Reshaping a minibinder against a Chryseobacterium TonB domain protein

The surface this binder covers is a patch of helices and loops on a TonB C-terminal domain-containing protein from Chryseobacterium, where tyrosines and a methionine lie among acidic side chains and lysines.

The target sequence is: MKKCLVFILLLFFGFKGFSQDTRAEYEGGNAVFAKKFMEMLYAYVDFQNYVLEGKVTYLINIDKTGKANRIDVLPKIKNGEMFVDDSQYALKKVKGKWKPATKDGVAIDSKYIMKVDFKSNTYDHD

The starting minibinder, 85 residues long, is: MSPKEREILENLKFSLSVLGTVYKRLMGGRAQKEKDKDMLEFAHLKLNRLRRYVKENAEGDIRKELNEKIDFHMAILKELEKAAQ

A model of the two together, with the target as the first chain:
Amino acid sequence: MKKCLVFILLLFFGFKGFSQDTRAEYEGGNAVFAKKFMEMLYAYVDFQNYVLEGKVTYLINIDKTGKANRIDVLPKIKNGEMFVDDSQYALKKVKGKWKPATKDGVAIDSKYIMKVDFKSNTYDHD
Amino acid sequence: MSPKEREILENLKFSLSVLGTVYKRLMGGRAQKEKDKDMLEFAHLKLNRLRRYVKENAEGDIRKELNEKIDFHMAILKELEKAAQ
């Protein structure tokens, strides 16, 4: 077998270990983002008429340019348009930059997940 | 009162609470210029959405009453915007 072919195969296997997929990362750490977002949610979102148990899962869209520009809410809230709008405003007020997620070295759109308990003022994120 | 009309009233109560927070900081000499401006912007956006929501979900005398409440909150907002400059 030609030395060039073996060398190319070795590079191929080595590149898989080198080009790992990455998650979106907030400048200063995702814990810093989560704390700031929770503070803004507490300032701008009145949950009581929408989420009686106080628990919401936020899906925060981080685009490939590093902008956190859209929220989805789970479970879907009946007549929840104003709740989502107020949560969008809270997100807008969190300043700072994201490093976007990558797949095979290329920036991609991704979702950052944050589970919030408004009654206990606690949250779970990664 | 319908569930949608109750939702409007609860959101009006919340918008007034936001205005009240800004008012207390201004009156107490504890103004936080950027935060107060953001809260007034929020209240303004919320009142505009509520006016649309009233148009879509209320009619007759209840629509008139809800719009009058929105107008009252807008007047407070205007005074607070002047005071916060």
């Amino acid at each position: 077998m030609k030395k060039c072919l073996v060398f190319i195969l070795l590079l191929f296997f080595g590149f898989k270990g080198f080009s790992q997929d990455t998650r979106a990362e907030y400048e200063g750490g995702n814990a810093v983002f989560a704390k700031k977002f929770m503070e803004m949610l507490y300032a701008y979102v009145d949950f009581q008429n929408y989420v009686l148990e106080g628990k919401v899962t936020y899906l925060i869209n981080i685009d490939k340019t590093g902008k956190a520009n859209r929220i989805d809410v789970l479970p879907k809230i009946k007549n929840g348009e104003m709740f989502v709008d107020d949560s969008q405003y809270a997100l807008k007020k969190v300043k700072g930059k994201w490093k976007p997620a990558t797949k095979d070295g290329v920036a991609i759109d991704s979702k950052y997940i944050m589970k919030v308990d408004f009654k206990s003022n606690t949250y779970d994120h990664d | 009162m319908s569930p949608k009309e109750r939702e409007i009233l609860e959101n009006l109560k919340f918008s007034l609470s936001v205005l009240g927070t800004v008012y207390k900081r201004l009156m107490g000499g504890r103004a936080q210029k950027e935060k107060d401006k953001d809260m007034l912007e929020f209240a303004h956006l919320k009142l505009n959405r509520l006016r649309r929501y009233v148009k879509e979900n209320a009619e007759g005398d209840i629509r008139k009453e809800l719009n009058e409440k929105i107008d009252f909150h807008m007047a407070i907002l205007k005074e607070l915007e002047k005071a916060a400059q």

Every structure and every effect on binding here comes from computation, not measurement. At the start, the binder's first helix lays E7, E10, N11 and F14 mainly along target Y44 to Y50. Its second helix, from D38 to Y53, meets target Y44 and the stretch from M82 to K93. Each variant is built on the current lead, initially this starting design.

Adding I8→T to the binder should make binding weaker. Neither side chain at this first-helix position steadily touches the target, but nearby E7 loses its packing against target Y50, and N11 its hydrogen bond to that ring, so the effect looks indirect.

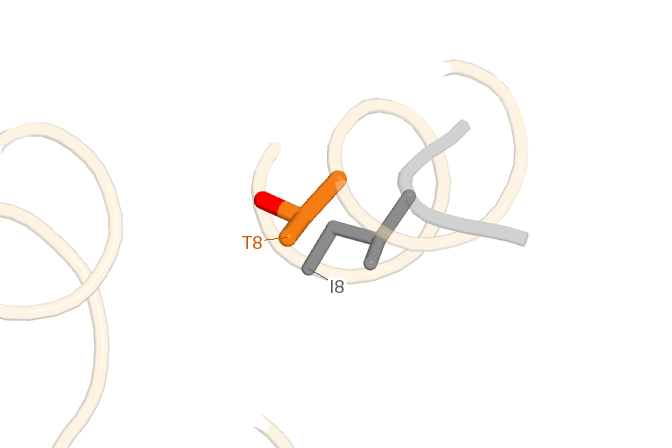
Binder change I8→T, with no target residue near enough to draw; close-ups show old side chains in gray, new ones in orange and target residues in blue. Dashes in these pictures mark polar contacts in a single prediction; some don't hold up in repeat predictions, and the text doesn't count them.

In the next variant, N11→Y is predicted to render the binder less sticky. The asparagine hydrogen-bonds to target Y50 and rests against M82, whereas the tyrosine packs against M82 and D86 and hydrogen-bonds to D86 and the M82 backbone. Binder E7 also stops packing against Y50, and such losses may outweigh the new contacts.

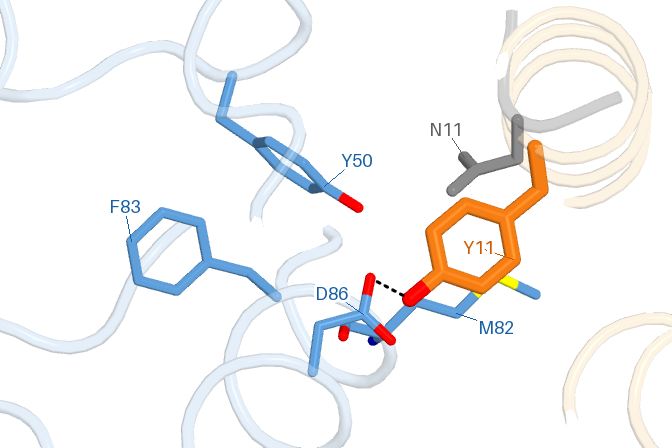
Binder change N11→Y beside target Y50, M82, F83 and D86.

Together, E41→K and L50→F in the second helix give a large predicted regression, and the binder can no longer be placed with confidence. E41 had engaged target Y89 and K93, while L50 lay against M82. A lysine facing K93 could be repelled, but this pair cannot separate the two effects.

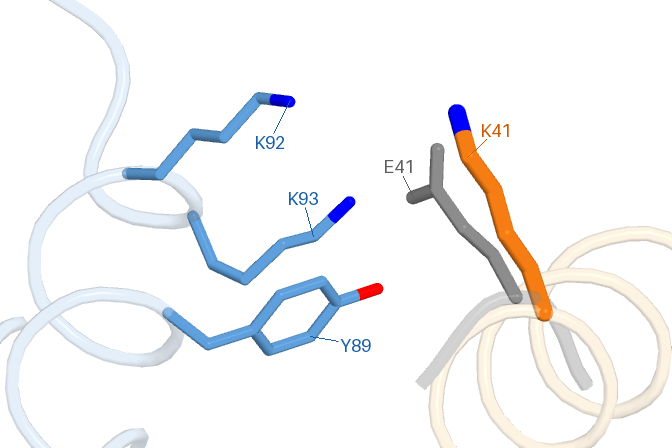
Binder change E41→K beside target Y89, K92 and K93.

The binder with L50→F alone is expected to fall far short of the current lead, again without a reliable pose. This change is therefore sufficient to do the damage, perhaps because the ring fits poorly against target M82 in this arrangement of the helices.

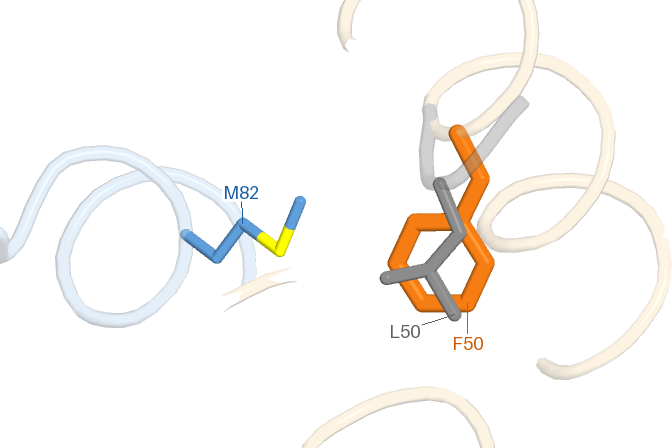
Binder change L50→F beside target M82.

Putting R49→G into the second helix should weaken binding. The arginine lies against target D85 and forms a salt bridge with it. Glycine keeps neither contact and may also loosen the helix.

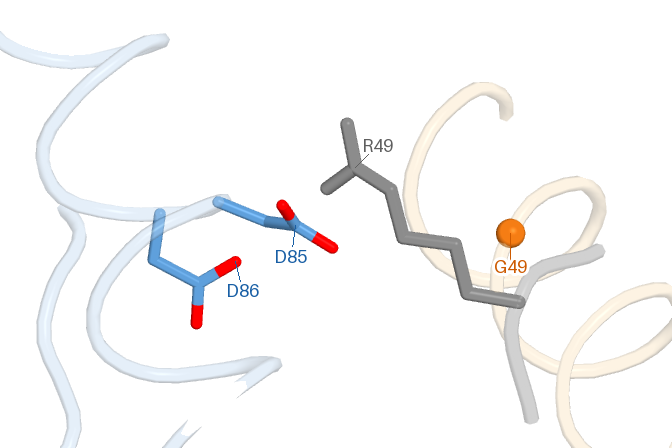
Binder change R49→G beside target D85 and D86.

In the first helix, F14→V is modelled as making the binder far less sticky. The phenylalanine spreads over target Y44, V45 and D46, while valine reaches only D46 and is probably too short to cover the patch.

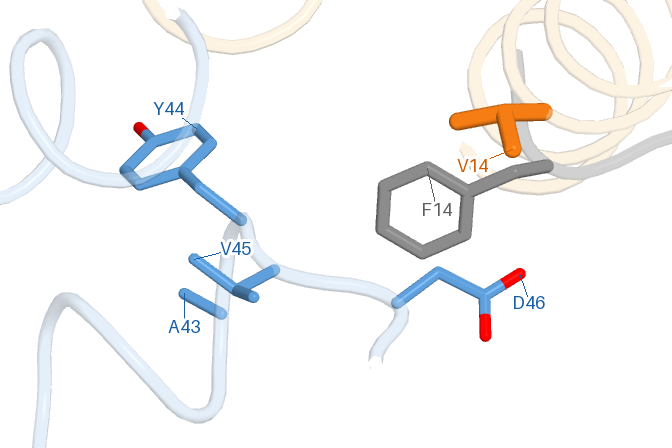
Binder change F14→V beside target A43, Y44, V45 and D46.

With K46→Y, the prediction is a steep regression, with no dependable placement of the binder. This second-helix lysine pairs with target D86, and a bulky neutral ring is presumably a poor substitute opposite a carboxylate.

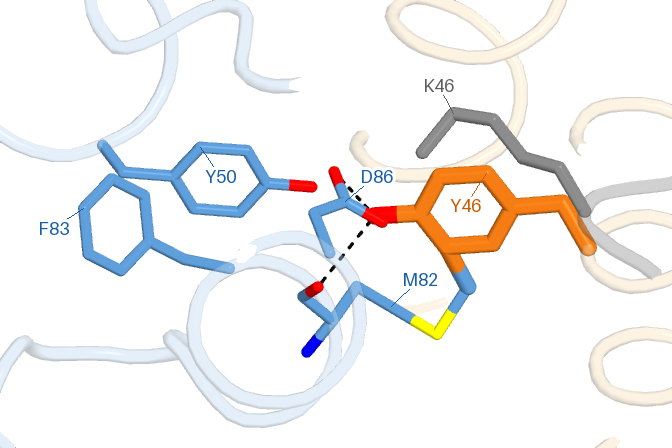
Binder change K46→Y beside target Y50, M82, F83 and D86.

The binder with F14→M is computed to underperform the current lead. Methionine still touches target Y44, V45 and D46, and costs less than valine did. Reach seems to matter here, with a flat, rigid ring serving better than a flexible chain.

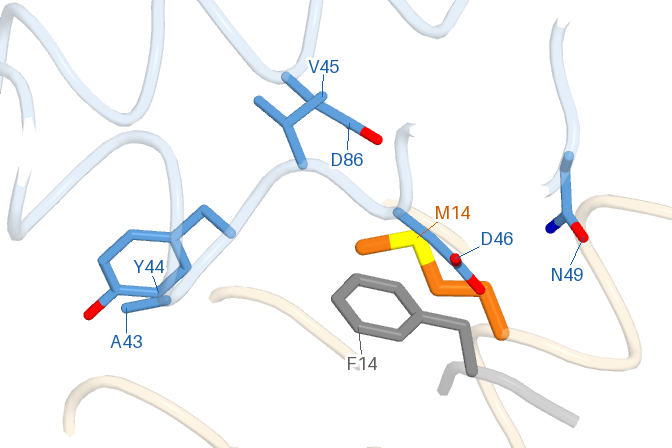
Binder change F14→M among target residues including Y44, V45 and D46.

Adding A43→V should make binding tighter. Neither residue at this second-helix position holds a contact with the target, but binder E41 gains a salt bridge to target K92. The larger side chain may adjust how the helix sits. This variant becomes the current lead.

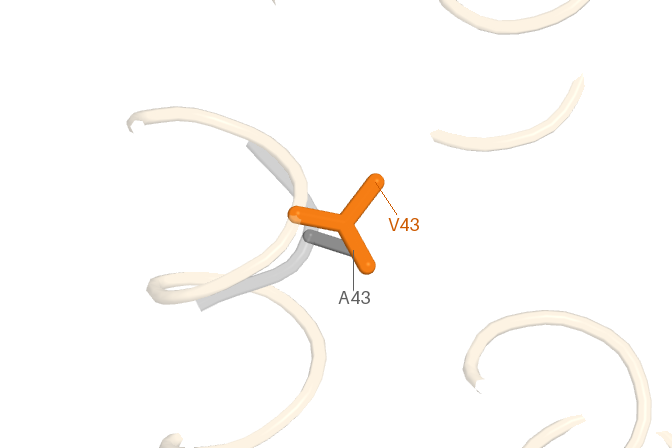
Binder change A43→V, with no target residue close enough to draw.

On that background, E41→D is predicted to leave the binder less sticky. Glutamate packs against and hydrogen-bonds to target Y89 while pairing with K92 and K93. Aspartate has the same charge yet sustains none of this, apparently because it is one methylene too short.

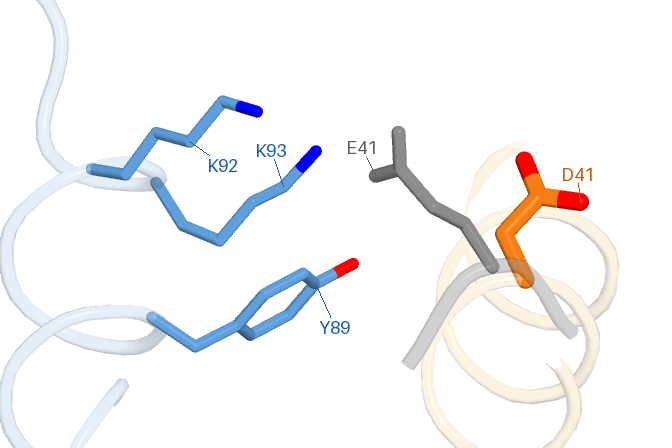
Binder change E41→D beside target Y89, K92 and K93.

Combining E34→D and D38→E gives a computed regression. Loop position 34 has no lasting target contact either way. In the second helix, D38 pairs with target K93 and makes a backbone hydrogen bond to Y89, whereas glutamate only grazes them and Y44. Binder E41 also loses its Y89 packing and K92 bridge. Position 38 is the likelier cause, though it is not tested alone.

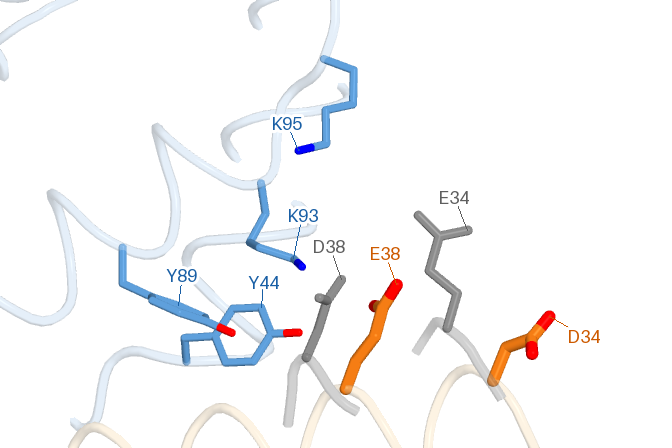
Binder changes D38→E and E34→D with target Y44, Y89, K93 and K95.

The binder with I8→T and E59→D is predicted to outbind the current lead. Neither position 8 nor loop position 59 steadily touches the target, and the contacts do not explain the gain: binder N11 leaves target M82, E41 loses K92, and E10 approaches the like-charged D46. I8→T alone was unfavorable earlier, but the background differs, so E59→D cannot simply take the credit. Both are carried forward with A43→V.

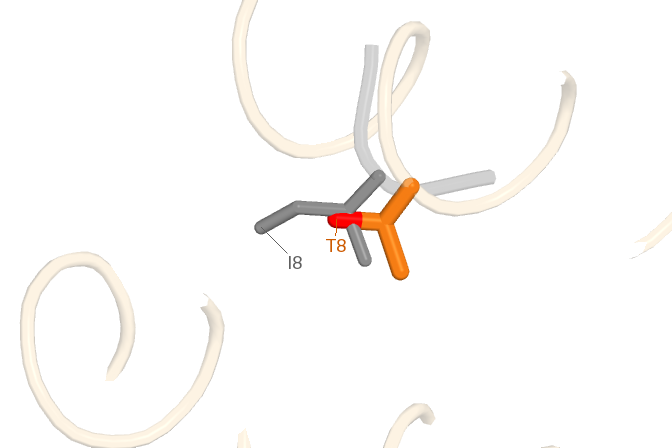
Binder change I8→T, with no target residue within drawing range.

Introducing R49→G into this lead should make binding much weaker. Here the arginine bridges both target D85 and D86, and with glycine no convincing pose emerges. Its broader role may be why the loss is greater than before.

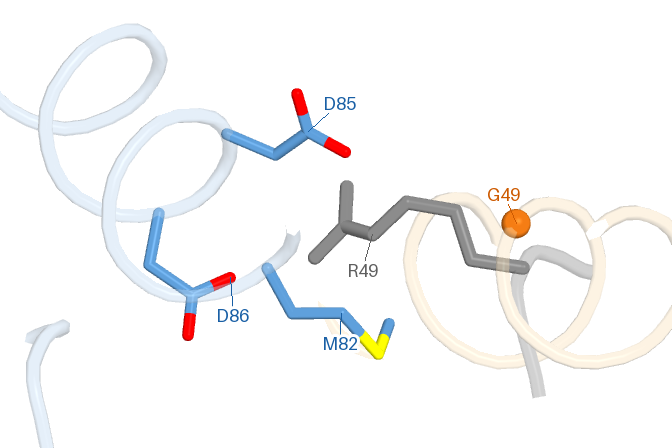
Binder change R49→G beside target M82, D85 and D86.

Back in the first helix, T21→S is expected to render the binder less sticky. Neither side chain has a steady partner on the target. However, binder E7 and N11 give up target Y50 and gain contacts with M82, suggesting that the helix settles differently.

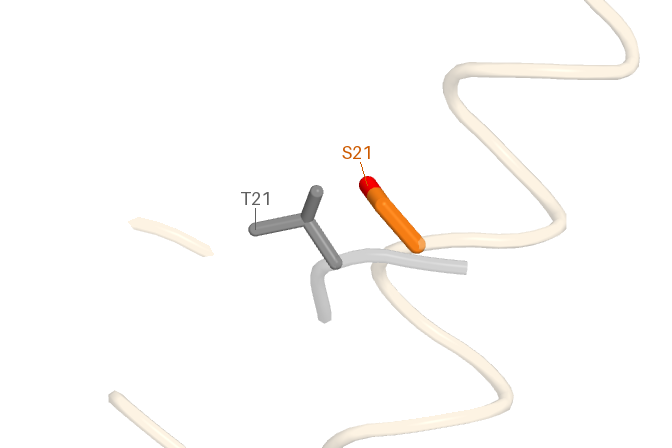
Binder change T21→S, with no target residue near enough to show.

For N11→D with F14→Y, the prediction is a large regression and an uncertain pose. In the lead, N11 hydrogen-bonds to target Y50 and F14 covers Y44 and D46. Either a new negative charge near this acidic surface or an extra hydroxyl on the ring could be responsible.

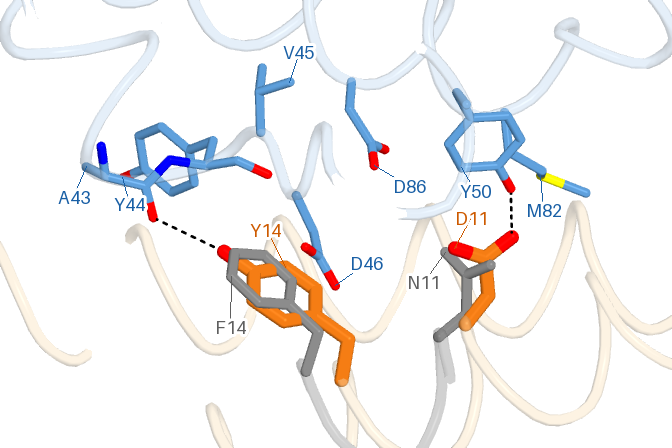
Binder changes N11→D and F14→Y among target residues including Y44, D46, Y50 and D86.

The binder with R49→A is modelled as far weaker than the current lead. Alanine touches target M82 but cannot pair with D85 or D86. Since alanine suits a helix, the glycine results probably reflect the missing arginine contacts more than backbone flexibility.

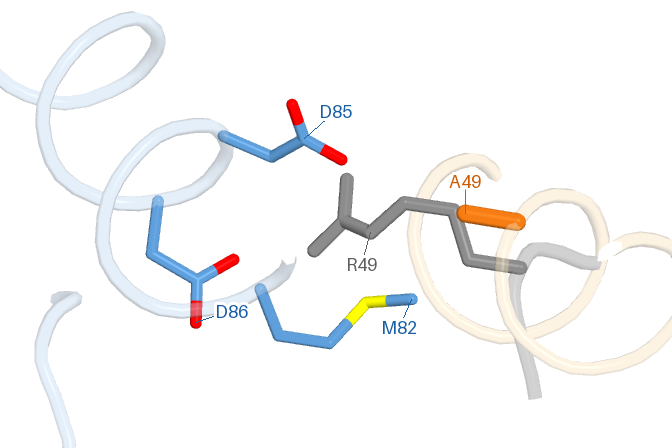
Binder change R49→A beside target M82, D85 and D86.

Adding G29→L should make binding much tighter. Neither residue at this first-helix position makes a steady target contact, yet the pose shifts. Binder E7 releases target Y50 and M82, E10 forms a salt bridge with K78, and F14 moves onto Y50 and N79. Leucine may stiffen the helix or alter its packing within the binder. This becomes the current lead.

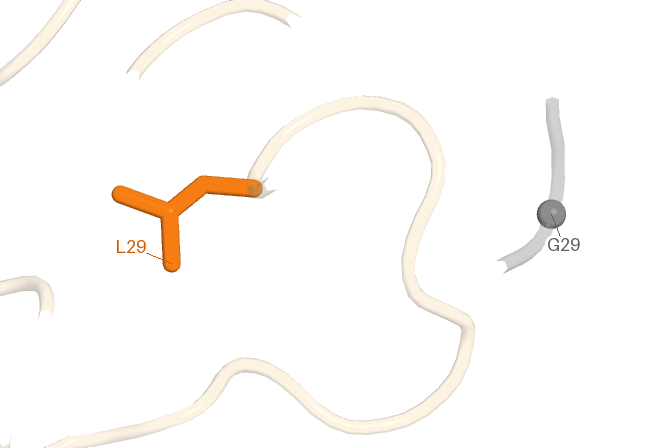
Binder change G29→L, with the old binder laid onto the new pose and no target residue close enough to draw.

In this setting, L50→F is predicted to leave the binder about as sticky as before. Leucine now only brushes target M82, and phenylalanine packs against it without evident benefit. The shifted pose may make room for a ring that the starting design did not tolerate. The change is not kept.

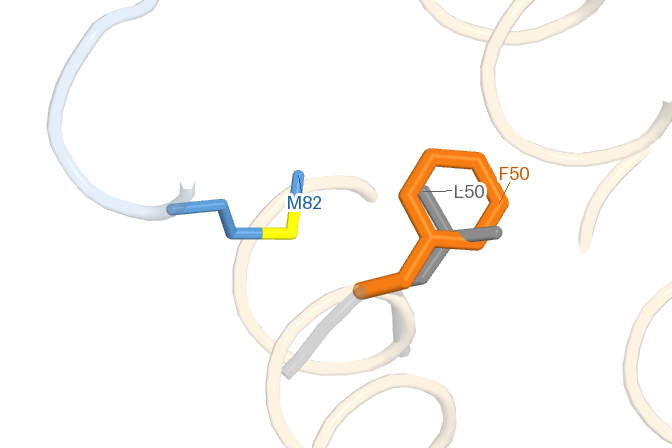
Binder change L50→F next to target M82.

The best design overall carries I8→T, G29→L, A43→V and E59→D, and is predicted to bind far better than the start, with a confidently modelled interface. Its sequence is: MSPKERETLENLKFSLSVLGTVYKRLMGLRAQKEKDKDMLEFVHLKLNRLRRYVKENADGDIRKELNEKIDFHMAILKELEKAAQ

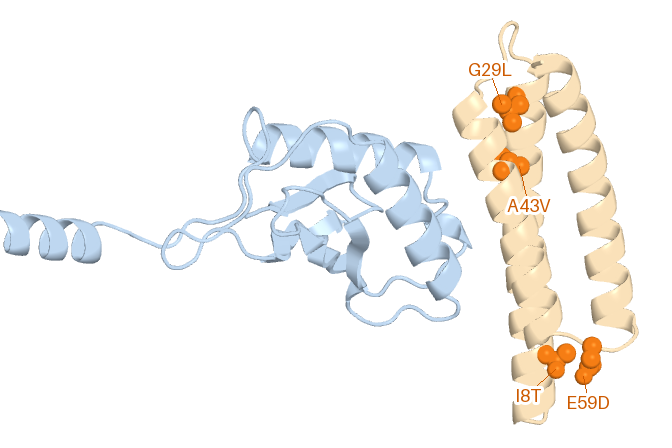
The final complex, with the target pale blue, the binder pale orange and side chains that differ from the start as orange spheres.

The predictions favor a second helix that matches the target's charges. Binder K46 pairs with target D46 and D86, and R49 with D85, while D38 and E41 engage K93 and Y89. Binder M39, F42 and L45 supply hydrophobic cover for target Y44 and Y89, and Y53 meets N79 and M82.

On the first helix, they favor phenylalanine at 14, which beat its replacements in the earlier pose and ends up against target Y50, N79 and M82. Polar partners flank it: binder E10 reaches target K78, T21 hydrogen-bonds to D46 and N49, and R25 pairs with D46. Away from the contacts, valine at 43 and especially leucine at 29 are preferred.

The predictions argue against removing the binder's long, positive side chains at 46 and 49, shortening E41 or T21, shrinking F14, or putting tyrosine at 11. A ring at 50 is at best neutral, and whether it is tolerated appears to depend on the pose.